Q: What is the target, and where does the binder sit on it?

A: It is a DUF7344 domain-containing protein from Halobacteriales, possibly just one domain of it. The site is mostly helical, with a hydrophobic patch bordered by arginines and aspartates. Nothing here comes from an assay; all structures and effects on binding are a model's predictions.

Q: Here is the target sequence: MADQTTNDDGGSSRATASPTGPSADVPPLSQDALFDALSSRRSRYILHELRTEDTPVTLETLVDTVAAWETDKSIDLVSDEHRRNVLMSLQHTQLPKLAMAGLVQYDDDRRLVDTGIHSDQADAYLDIAIARDDAVPTSE

And the starting minibinder, 76 residues long: SPREQELLERLAALLPGGDEDEAWFFLEISALMVKQGDIDSLYDFFDRFAKENGVEDKEAYDALVDEIVEYHKANN

Predicted starting complex, target first:
């Protein structure tokens, strides 16, 4: 009887193909979903922050950094009104779209945002956006 | 290049506020899409980008998009 457990056995190597894993249950990223996300400046900025910061990042931190970037001001100078506008937009527009595309993981209950399984597929396009945008303070 | 700069300035003029940063992003990402041979998705992206930016003169925008696509094909 050989073994099916040996597949691991022979399988052994079979474990490498986790057939019930990501490729089976996670929808592939469509090009339409990728470019829908990339058409939004806020979404591009969120994705850039997630790849340069320790994740998960709190929703409040993302709101502060997006709001500061959009006004070209320090976080201390951003109005509460603008901050609320960004919060509502991220919660209801950008983060749900990005999560549906697999570009982020968004835990609304914990207010945490993490990279998604497809997040690396945006990298080449984000590199283009950053090459023009000086709002990111670190690489210089 | 002078041609690329001309296309950039014309595209920015079609965007509200003359937004050169968005025009530049559009111009560069379309170069990648042409290089990949993904022309149908590129035109879908062009339509989404126009809506996201509130383009009013869609006829001029579409004509310029055709010029941008041809520019990238000649330089691929």
């Amino acid at each position: 009887m050989a073994d099916q457990t040996t597949n691991d056995d022979g399988g052994s190597s079979r474990a490498t193909a986790s057939p019930t894993g990501p490729s089976a249950d996670v929808p592939p990223l469509s090009q339409d979903a990728l470019f829908d996300a990339l058409s939004s400046r806020r979404s591009r900025y969120i994705l850039h922050e997630l790849r340069t910061e320790d994740t998960p990042v709190t929703l409040e931190t993302l709101v502060d950094t997006v709001a500061a970037w959009e006004t070209d001001k320090s976080i201390d100078l951003v109005s509460d009104e603008h901050r609320r506008n960004v919060l509502m937009s991220l919660q209801h527009t950008q983060l749900p779209k990005l999560a549906m595309a697999g570009l982020v993981q968004y835990d609304d209950d914990r207010r945490l945002v993490d990279t998604g399984i497809h997040s690396d597929q945006a990298d080449a396009y984000l590199d283009i956006a950053i090459a023009r945008d000086d709002a990111v303070p670190t690489s210089e | 290049s002078p041609r690329e700069q001309e296309l950039l300035e014309r595209l920015a003029a079609l965007l509200p506020g003359g937004d050169e940063d968005e025009a530049w992003f559009f111009l560069e990402i379309s170069a990648l899409m042409v290089k990949q041979g993904d022309i149908d998705s590129l035109y879908d992206f062009f339509d989404r980008f126009a809506k996201e930016n509130g383009v009013e003169d869609k006829e001029a925008y579409d004509a310029l998009v055709d010029e941008i696509v041809e520019y990238h094909k000649a330089n691929n």

How do they meet?

A: The binder's acidic run from Asp19 to Glu22 pairs with target Arg41, Arg44 and Arg132. Its second helix lies against target Tyr125 and Ile128, and its third along the target's stretch from Gln31 to Ser39. Each mutant is made from, and compared with, the best design so far, the incumbent.

Q: I need a binder at least as good as the incumbent. Does leucine 8 to phenylalanine clear that bar?

A: Yes, it is predicted to match it. Neither side chain at this first-helix position keeps hold of the target. Elsewhere, binder Arg48 gains a salt bridge with target Asp32, but a tie leaves the incumbent in place.

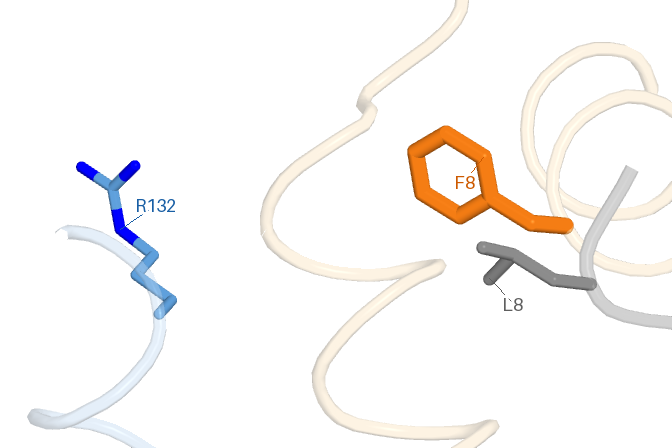
Leucine 8 to phenylalanine with target Arg132, showing the old side chain in gray, the new in orange and the target in blue. Throughout, dashed lines are the polar contacts of just the one model drawn; the discussion ignores those that don't recur across predictions.

Q: What happens to affinity with arginine 48 to lysine?

A: Predicted affinity holds steady. In the third helix, arginine forms a salt bridge with target Asp36. Lysine pairs with target Asp32 instead and rests against Phe35 and Asp36, so one charge pair seems to stand in for another.

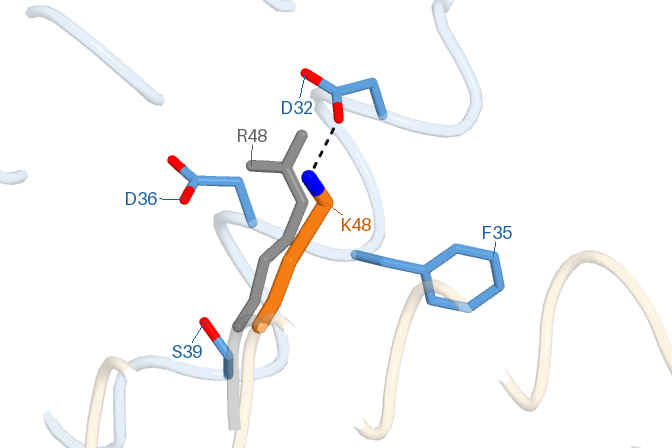
Arginine 48 to lysine, with target Asp32, Phe35, Asp36 and Ser39.

Q: How would leucine 32 to lysine change the interaction?

A: It likely wouldn't, by the prediction. This second-helix leucine touches target Tyr125 and Ile128, while lysine keeps only Tyr125. Lysine's long carbon stem may supply enough of leucine's greasy surface.

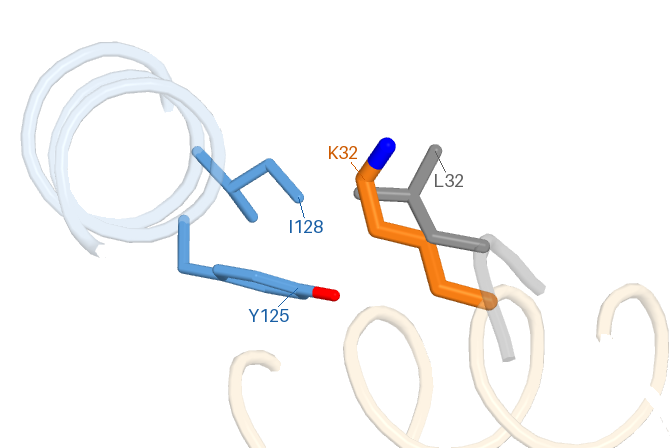
Leucine 32 to lysine, with target Tyr125 and Ile128.

Q: Pick the word for glutamate 28 to proline: stronger or weaker?

A: Weaker, in the model. Glutamate lies against target Ile128, whereas the mutant cannot be placed reliably on the target. Proline lacks the backbone hydrogen that a helix needs for bonding, so it may distort the second helix.

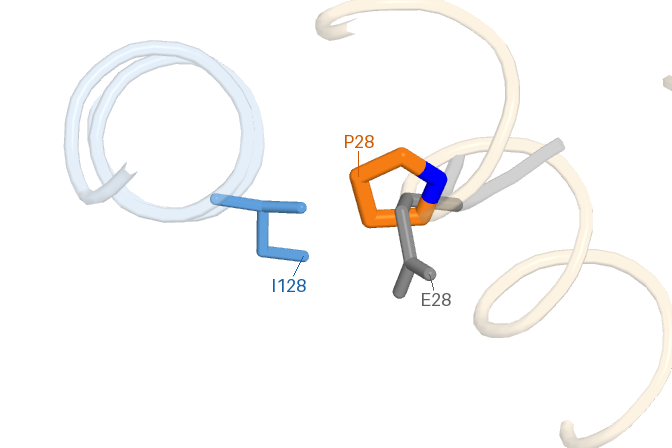
Glutamate 28 to proline, with target Ile128.

Q: Is the aspartate 19 to glutamate mutant at least as good as the incumbent?

A: No, it is predicted to fall short. The loop aspartate forms a salt bridge with target Arg41, and with glutamate the binding arrangement becomes uncertain. The charge is the same, which suggests that side-chain length or loop shape matters here.

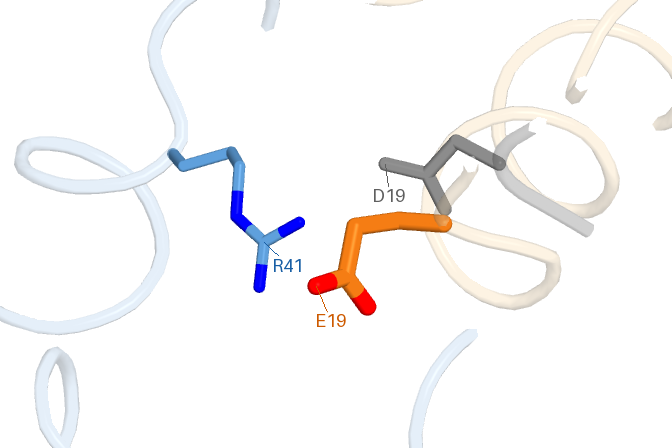
Aspartate 19 to glutamate, with target Arg41.

Q: What does serine 41 to threonine do to affinity?

A: Computed affinity stays level. This third-helix position keeps its hydrogen bond to target Gln31, and threonine, larger by a methyl group, also reaches target Phe35. Binder Arg48 picks up bonds to target Asp32, yet the additions bring no clear benefit.

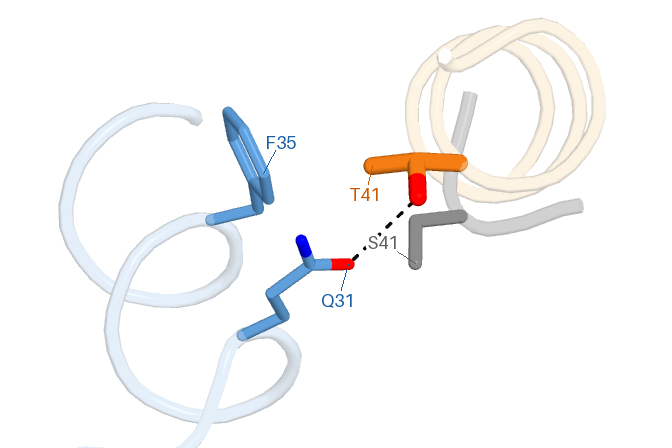
Serine 41 to threonine, with target Gln31 and Phe35.

Q: How would aspartate 38 to threonine affect the interaction?

A: No real change is expected. Neither residue in this loop engages the target consistently, though binder Arg48 again pairs with target Asp32. The starting design remains the incumbent.

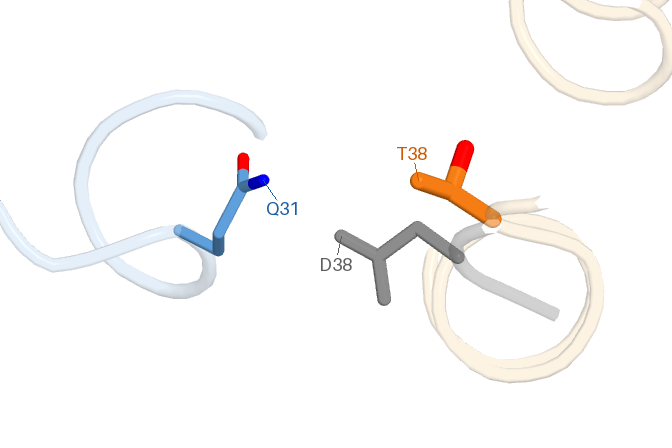
Aspartate 38 to threonine, with target Gln31.

Q: Stronger or weaker for isoleucine 29 to alanine?

A: Far stronger, the model predicts, and this mutant becomes the incumbent. Alanine still meets target Tyr125 from the second helix, as isoleucine does. Nearby, binder Phe25 now reaches target Leu38, and binder Met33 reaches Tyr125. The branched isoleucine probably crowds the interface, and trimming it lets its neighbours settle in.

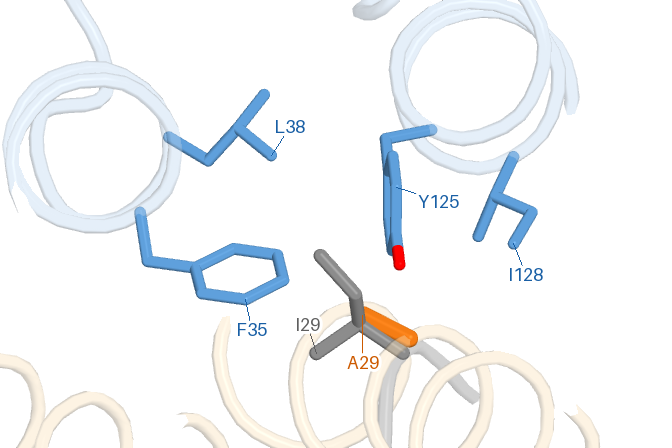
Isoleucine 29 to alanine, with target Phe35, Leu38, Tyr125 and Ile128.

Q: Does phenylalanine 25 to alanine measure up to this new incumbent?

A: No, it falls far short in the prediction. The second-helix ring nestles among target Leu38, Arg44, Tyr125, Ile128 and Ala129, and without it no dependable complex emerges. A lone methyl group presumably leaves that largely hydrophobic space unfilled.

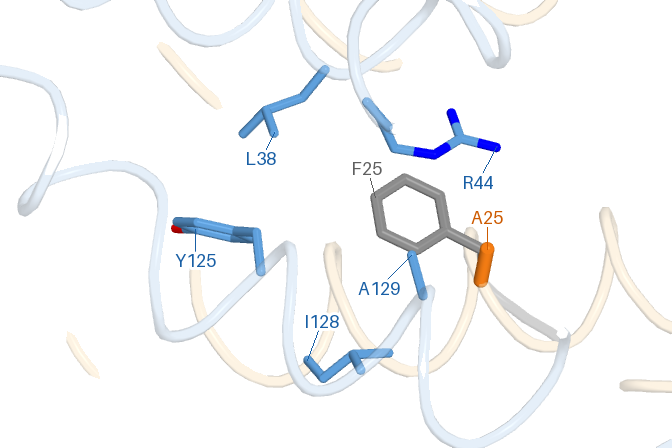
Phenylalanine 25 to alanine, overlaid on the earlier design's pose, with target Leu38, Arg44, Tyr125, Ile128 and Ala129.

Q: What happens to affinity when aspartate 44 to glycine and phenylalanine 49 to aspartate come together?

A: Modelled affinity is about the same, so neither is kept. Binder Asp44 sits near the like charge of target Asp32, and binder Phe49 only grazes target Ser39; neither third-helix replacement makes a lasting contact. Binder Ser41 gains a hydrogen bond to Asp32, while binder Asp21 loses target Arg41 and binder Phe25 loses target Leu38. Gains and losses may cancel.

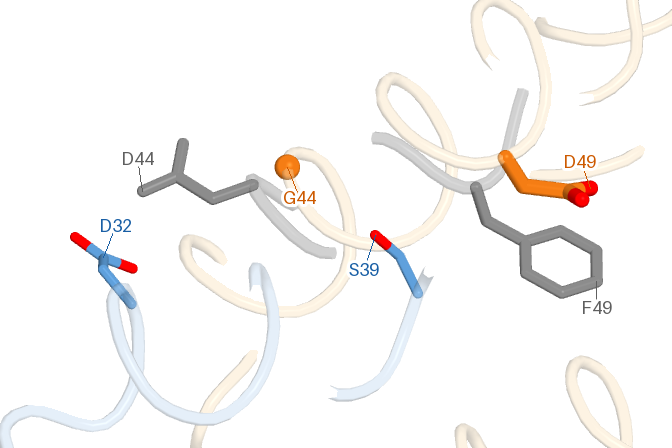
Aspartate 44 to glycine and phenylalanine 49 to aspartate, with target Asp32 and Ser39.

Q: How would alanine 29 to leucine change the interaction?

A: It is predicted to weaken it greatly. Alanine fits against target Tyr125, but the leucine mutant finds no convincing fit. With isoleucine and leucine both well behind alanine, the likely lesson is that there is little room here.

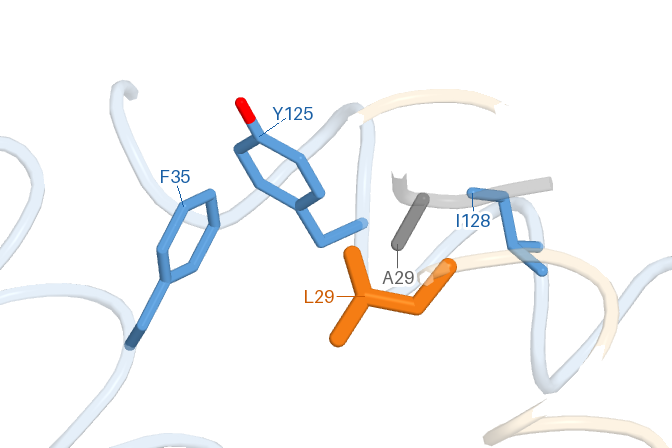
Alanine 29 to leucine, with target Phe35, Tyr125 and Ile128.

Q: Which word suits aspartate 19 to tyrosine, stronger or weaker?

A: Much weaker, as computed. The salt bridge to target Arg41 goes, and tyrosine finds no regular partner. Binder Phe25 also loses target Leu38, although binder Leu32 gains target Ile128. Together with the glutamate result, this points to a need for a short, acidic side chain.

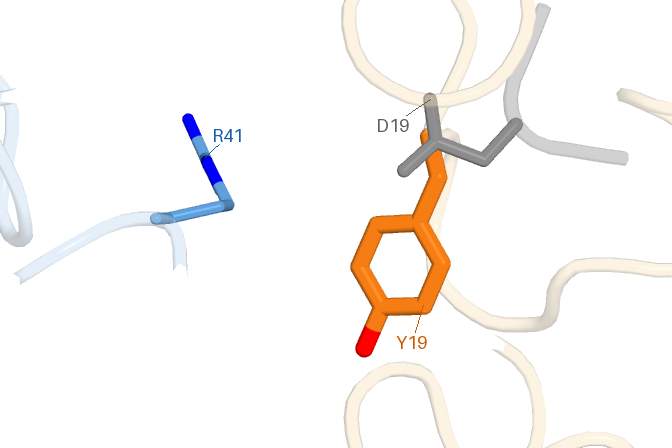
Aspartate 19 to tyrosine, with target Arg41.

Q: Does aspartate 38 to tyrosine clear the incumbent's bar?

A: Yes, it is predicted to surpass it and becomes the incumbent, carrying Ala29 along. Aspartate hardly reaches target Gln31, whereas tyrosine lies against both Gln31 and Phe35. Binder Leu32 also gains target Ile128, and binder Gln36 gains target Tyr125. A large ring apparently spans a gap that aspartate and threonine cannot.

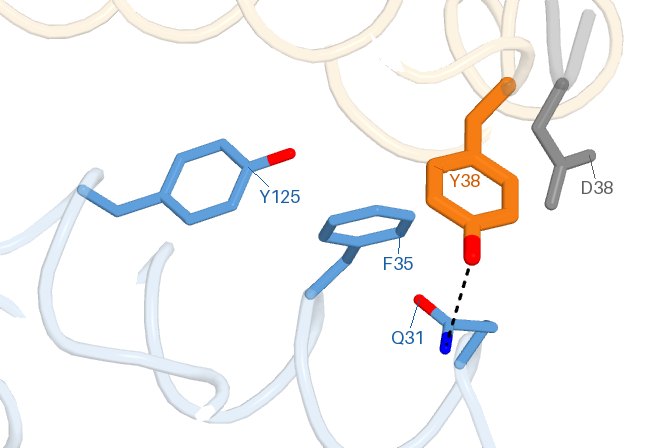
Aspartate 38 to tyrosine, with target Gln31, Phe35 and Tyr125.

Q: Where does affinity go with glutamate 22 to valine?

A: Predicted affinity falls sharply. This second-helix glutamate leans on target Arg41 and forms a salt bridge with target Arg44; the mutant's position on the target is unresolved. Valine is short, uncharged and less suited to helices, any of which could contribute.

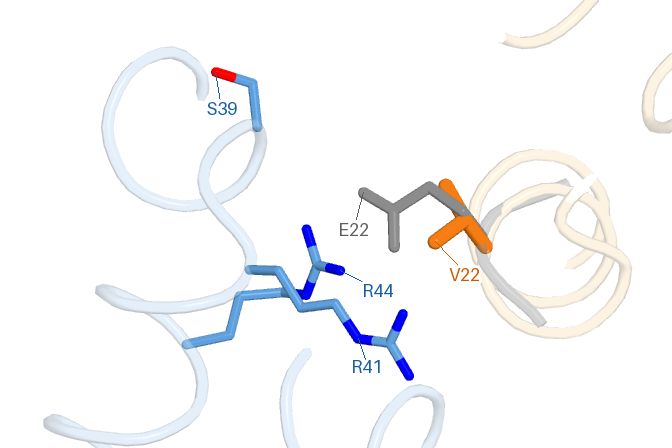
Glutamate 22 to valine, overlaid on the earlier design's pose, with target Ser39, Arg41 and Arg44.

Q: How would aspartate 44 to lysine alter the interaction?

A: It would weaken it, according to the model. Lysine turns a like-charge encounter with target Asp32 into a salt bridge, but binder Arg48 loses its own bridge to Asp32, and binder Gln36 lets go of target Tyr125. The neighbouring positive side chains may compete for one partner.

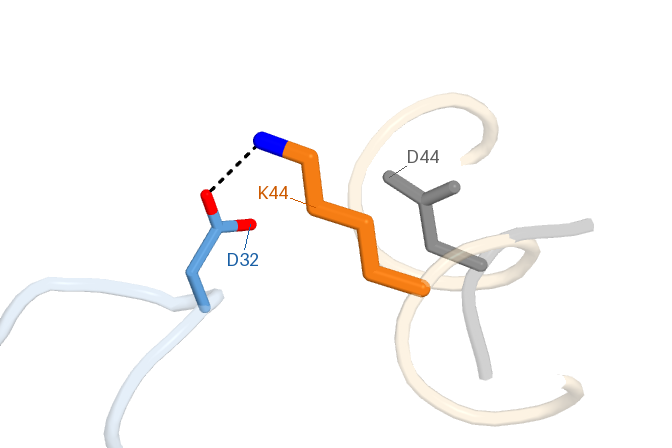
Aspartate 44 to lysine, with target Asp32.

Q: Stronger or weaker for glutamate 22 to tyrosine plus arginine 48 to leucine?

A: Far weaker is the prediction. The pair removes the charges behind Glu22's salt bridge to target Arg44 and Arg48's bridges to target Asp32 and Asp36, and no trustworthy binding arrangement remains. The valine mutant makes position 22 a suspect, but the blame cannot be divided.

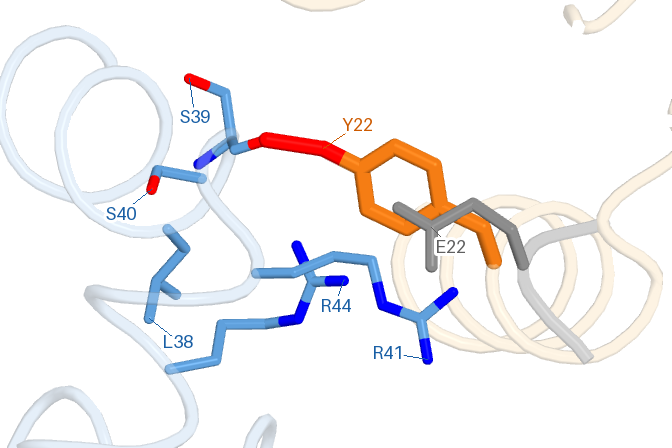
Glutamate 22 to tyrosine, with target Leu38, Ser39, Ser40, Arg41 and Arg44.

Q: Is aspartate 44 to lysine with arginine 48 to serine at least as good as the incumbent?

A: Yes, it is predicted to be better, and both replacements join the incumbent. Lys44 removes the repulsion with target Asp32 and lies along Asp32 and Asp36. Ser48 trades arginine's salt bridges for a hydrogen bond to target Asp36, and binder Ser41 gains one to Asp32. Since the lysine alone does worse, serine may give it room or relieve crowded positive charge, though no mutant tests serine alone.

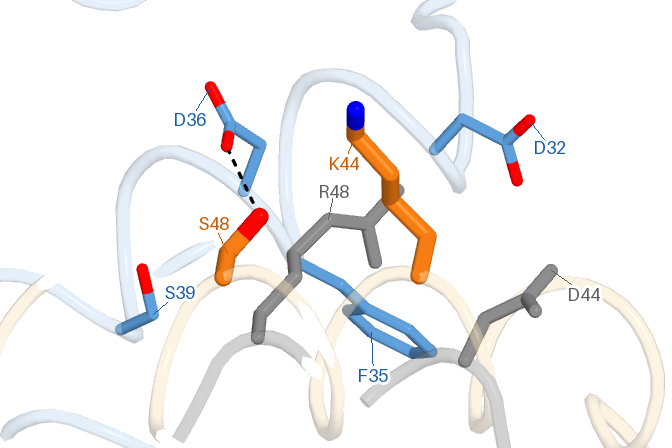
Aspartate 44 to lysine and arginine 48 to serine, with target Asp32, Phe35, Asp36 and Ser39.

Q: What happens to affinity with phenylalanine 25 to methionine?

A: It falls in the model. Phenylalanine contacts target Arg44, Ile128 and Ala129, while methionine retains only Arg44. A flexible hydrophobic chain seems a poor substitute for the broad, rigid ring.

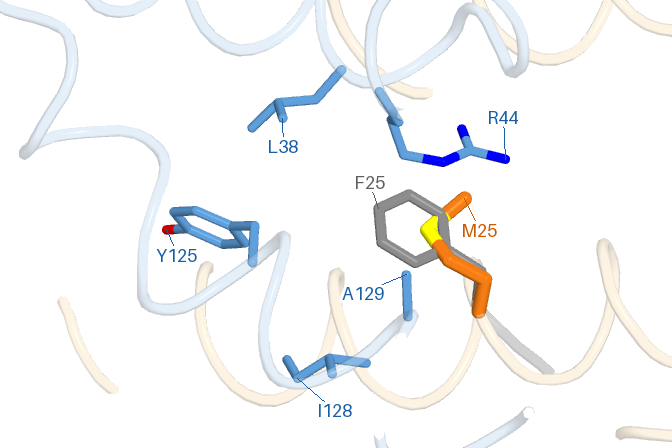
Phenylalanine 25 to methionine, with target Leu38, Arg44, Tyr125, Ile128 and Ala129.

Q: How would serine 1 to glycine with leucine 8 to phenylalanine change the interaction?

A: It is expected to stay much the same, so the incumbent stands. Binder position 1 has no stable contact either way, and position 8 goes from none to merely brushing target Arg132.

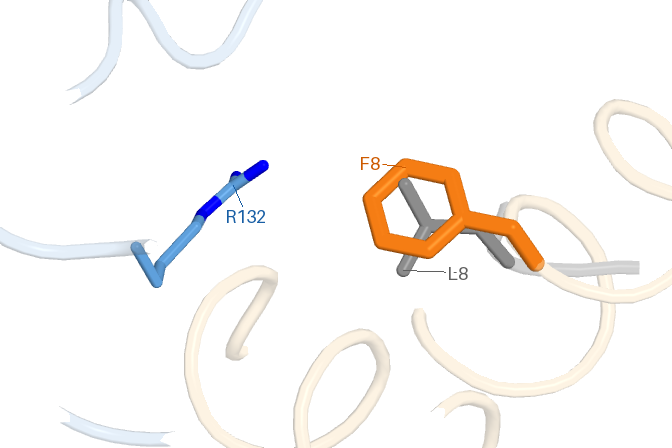
Leucine 8 to phenylalanine, with target Arg132.

Q: Which design ranks best overall?

A: The one combining isoleucine 29 to alanine, aspartate 38 to tyrosine, aspartate 44 to lysine and arginine 48 to serine. It is predicted to bind far better than the start, and its interface is modelled with confidence.

Its sequence is: SPREQELLERLAALLPGGDEDEAWFFLEASALMVKQGYIDSLYKFFDSFAKENGVEDKEAYDALVDEIVEYHKANN

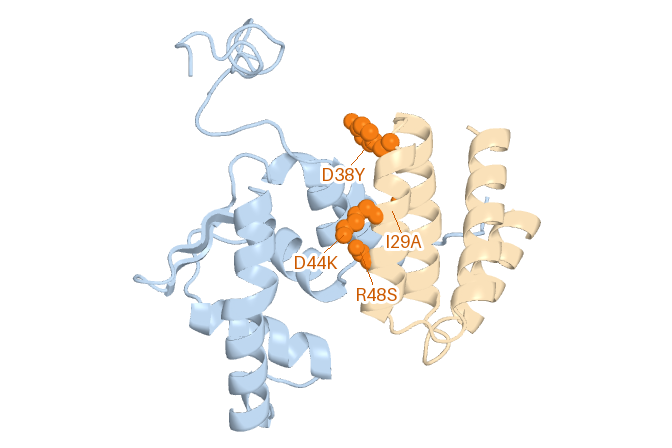
The whole final complex, with the target pale blue, the binder pale orange and side chains that differ from the start as orange spheres.

Q: So what does this target want from a binder?

A: The predictions favor an acidic run at binder positions 19 to 22 facing target Arg41, Arg44 and Arg132, especially aspartate at 19 and glutamate at 22. For the hydrophobic patch, they favor phenylalanine at 25 against target Ile128 and Ala129, a small alanine at 29, and tyrosine at 38 reaching target Gln31 and Phe35. Binder Trp24, Leu32, Met33 and Phe45 round out the packing. Opposite target Asp32 and Asp36, they prefer lysine at 44 together with serine at 48.

They argue against bulk at binder position 29, losing the ring at 25, proline at 28, lengthening Asp19, removing the charge at 19 or 22, and placing Lys44 beside Arg48. An added salt bridge or a larger hydrophobic side chain is best judged by what it does to its neighbours' contacts as well as by its own.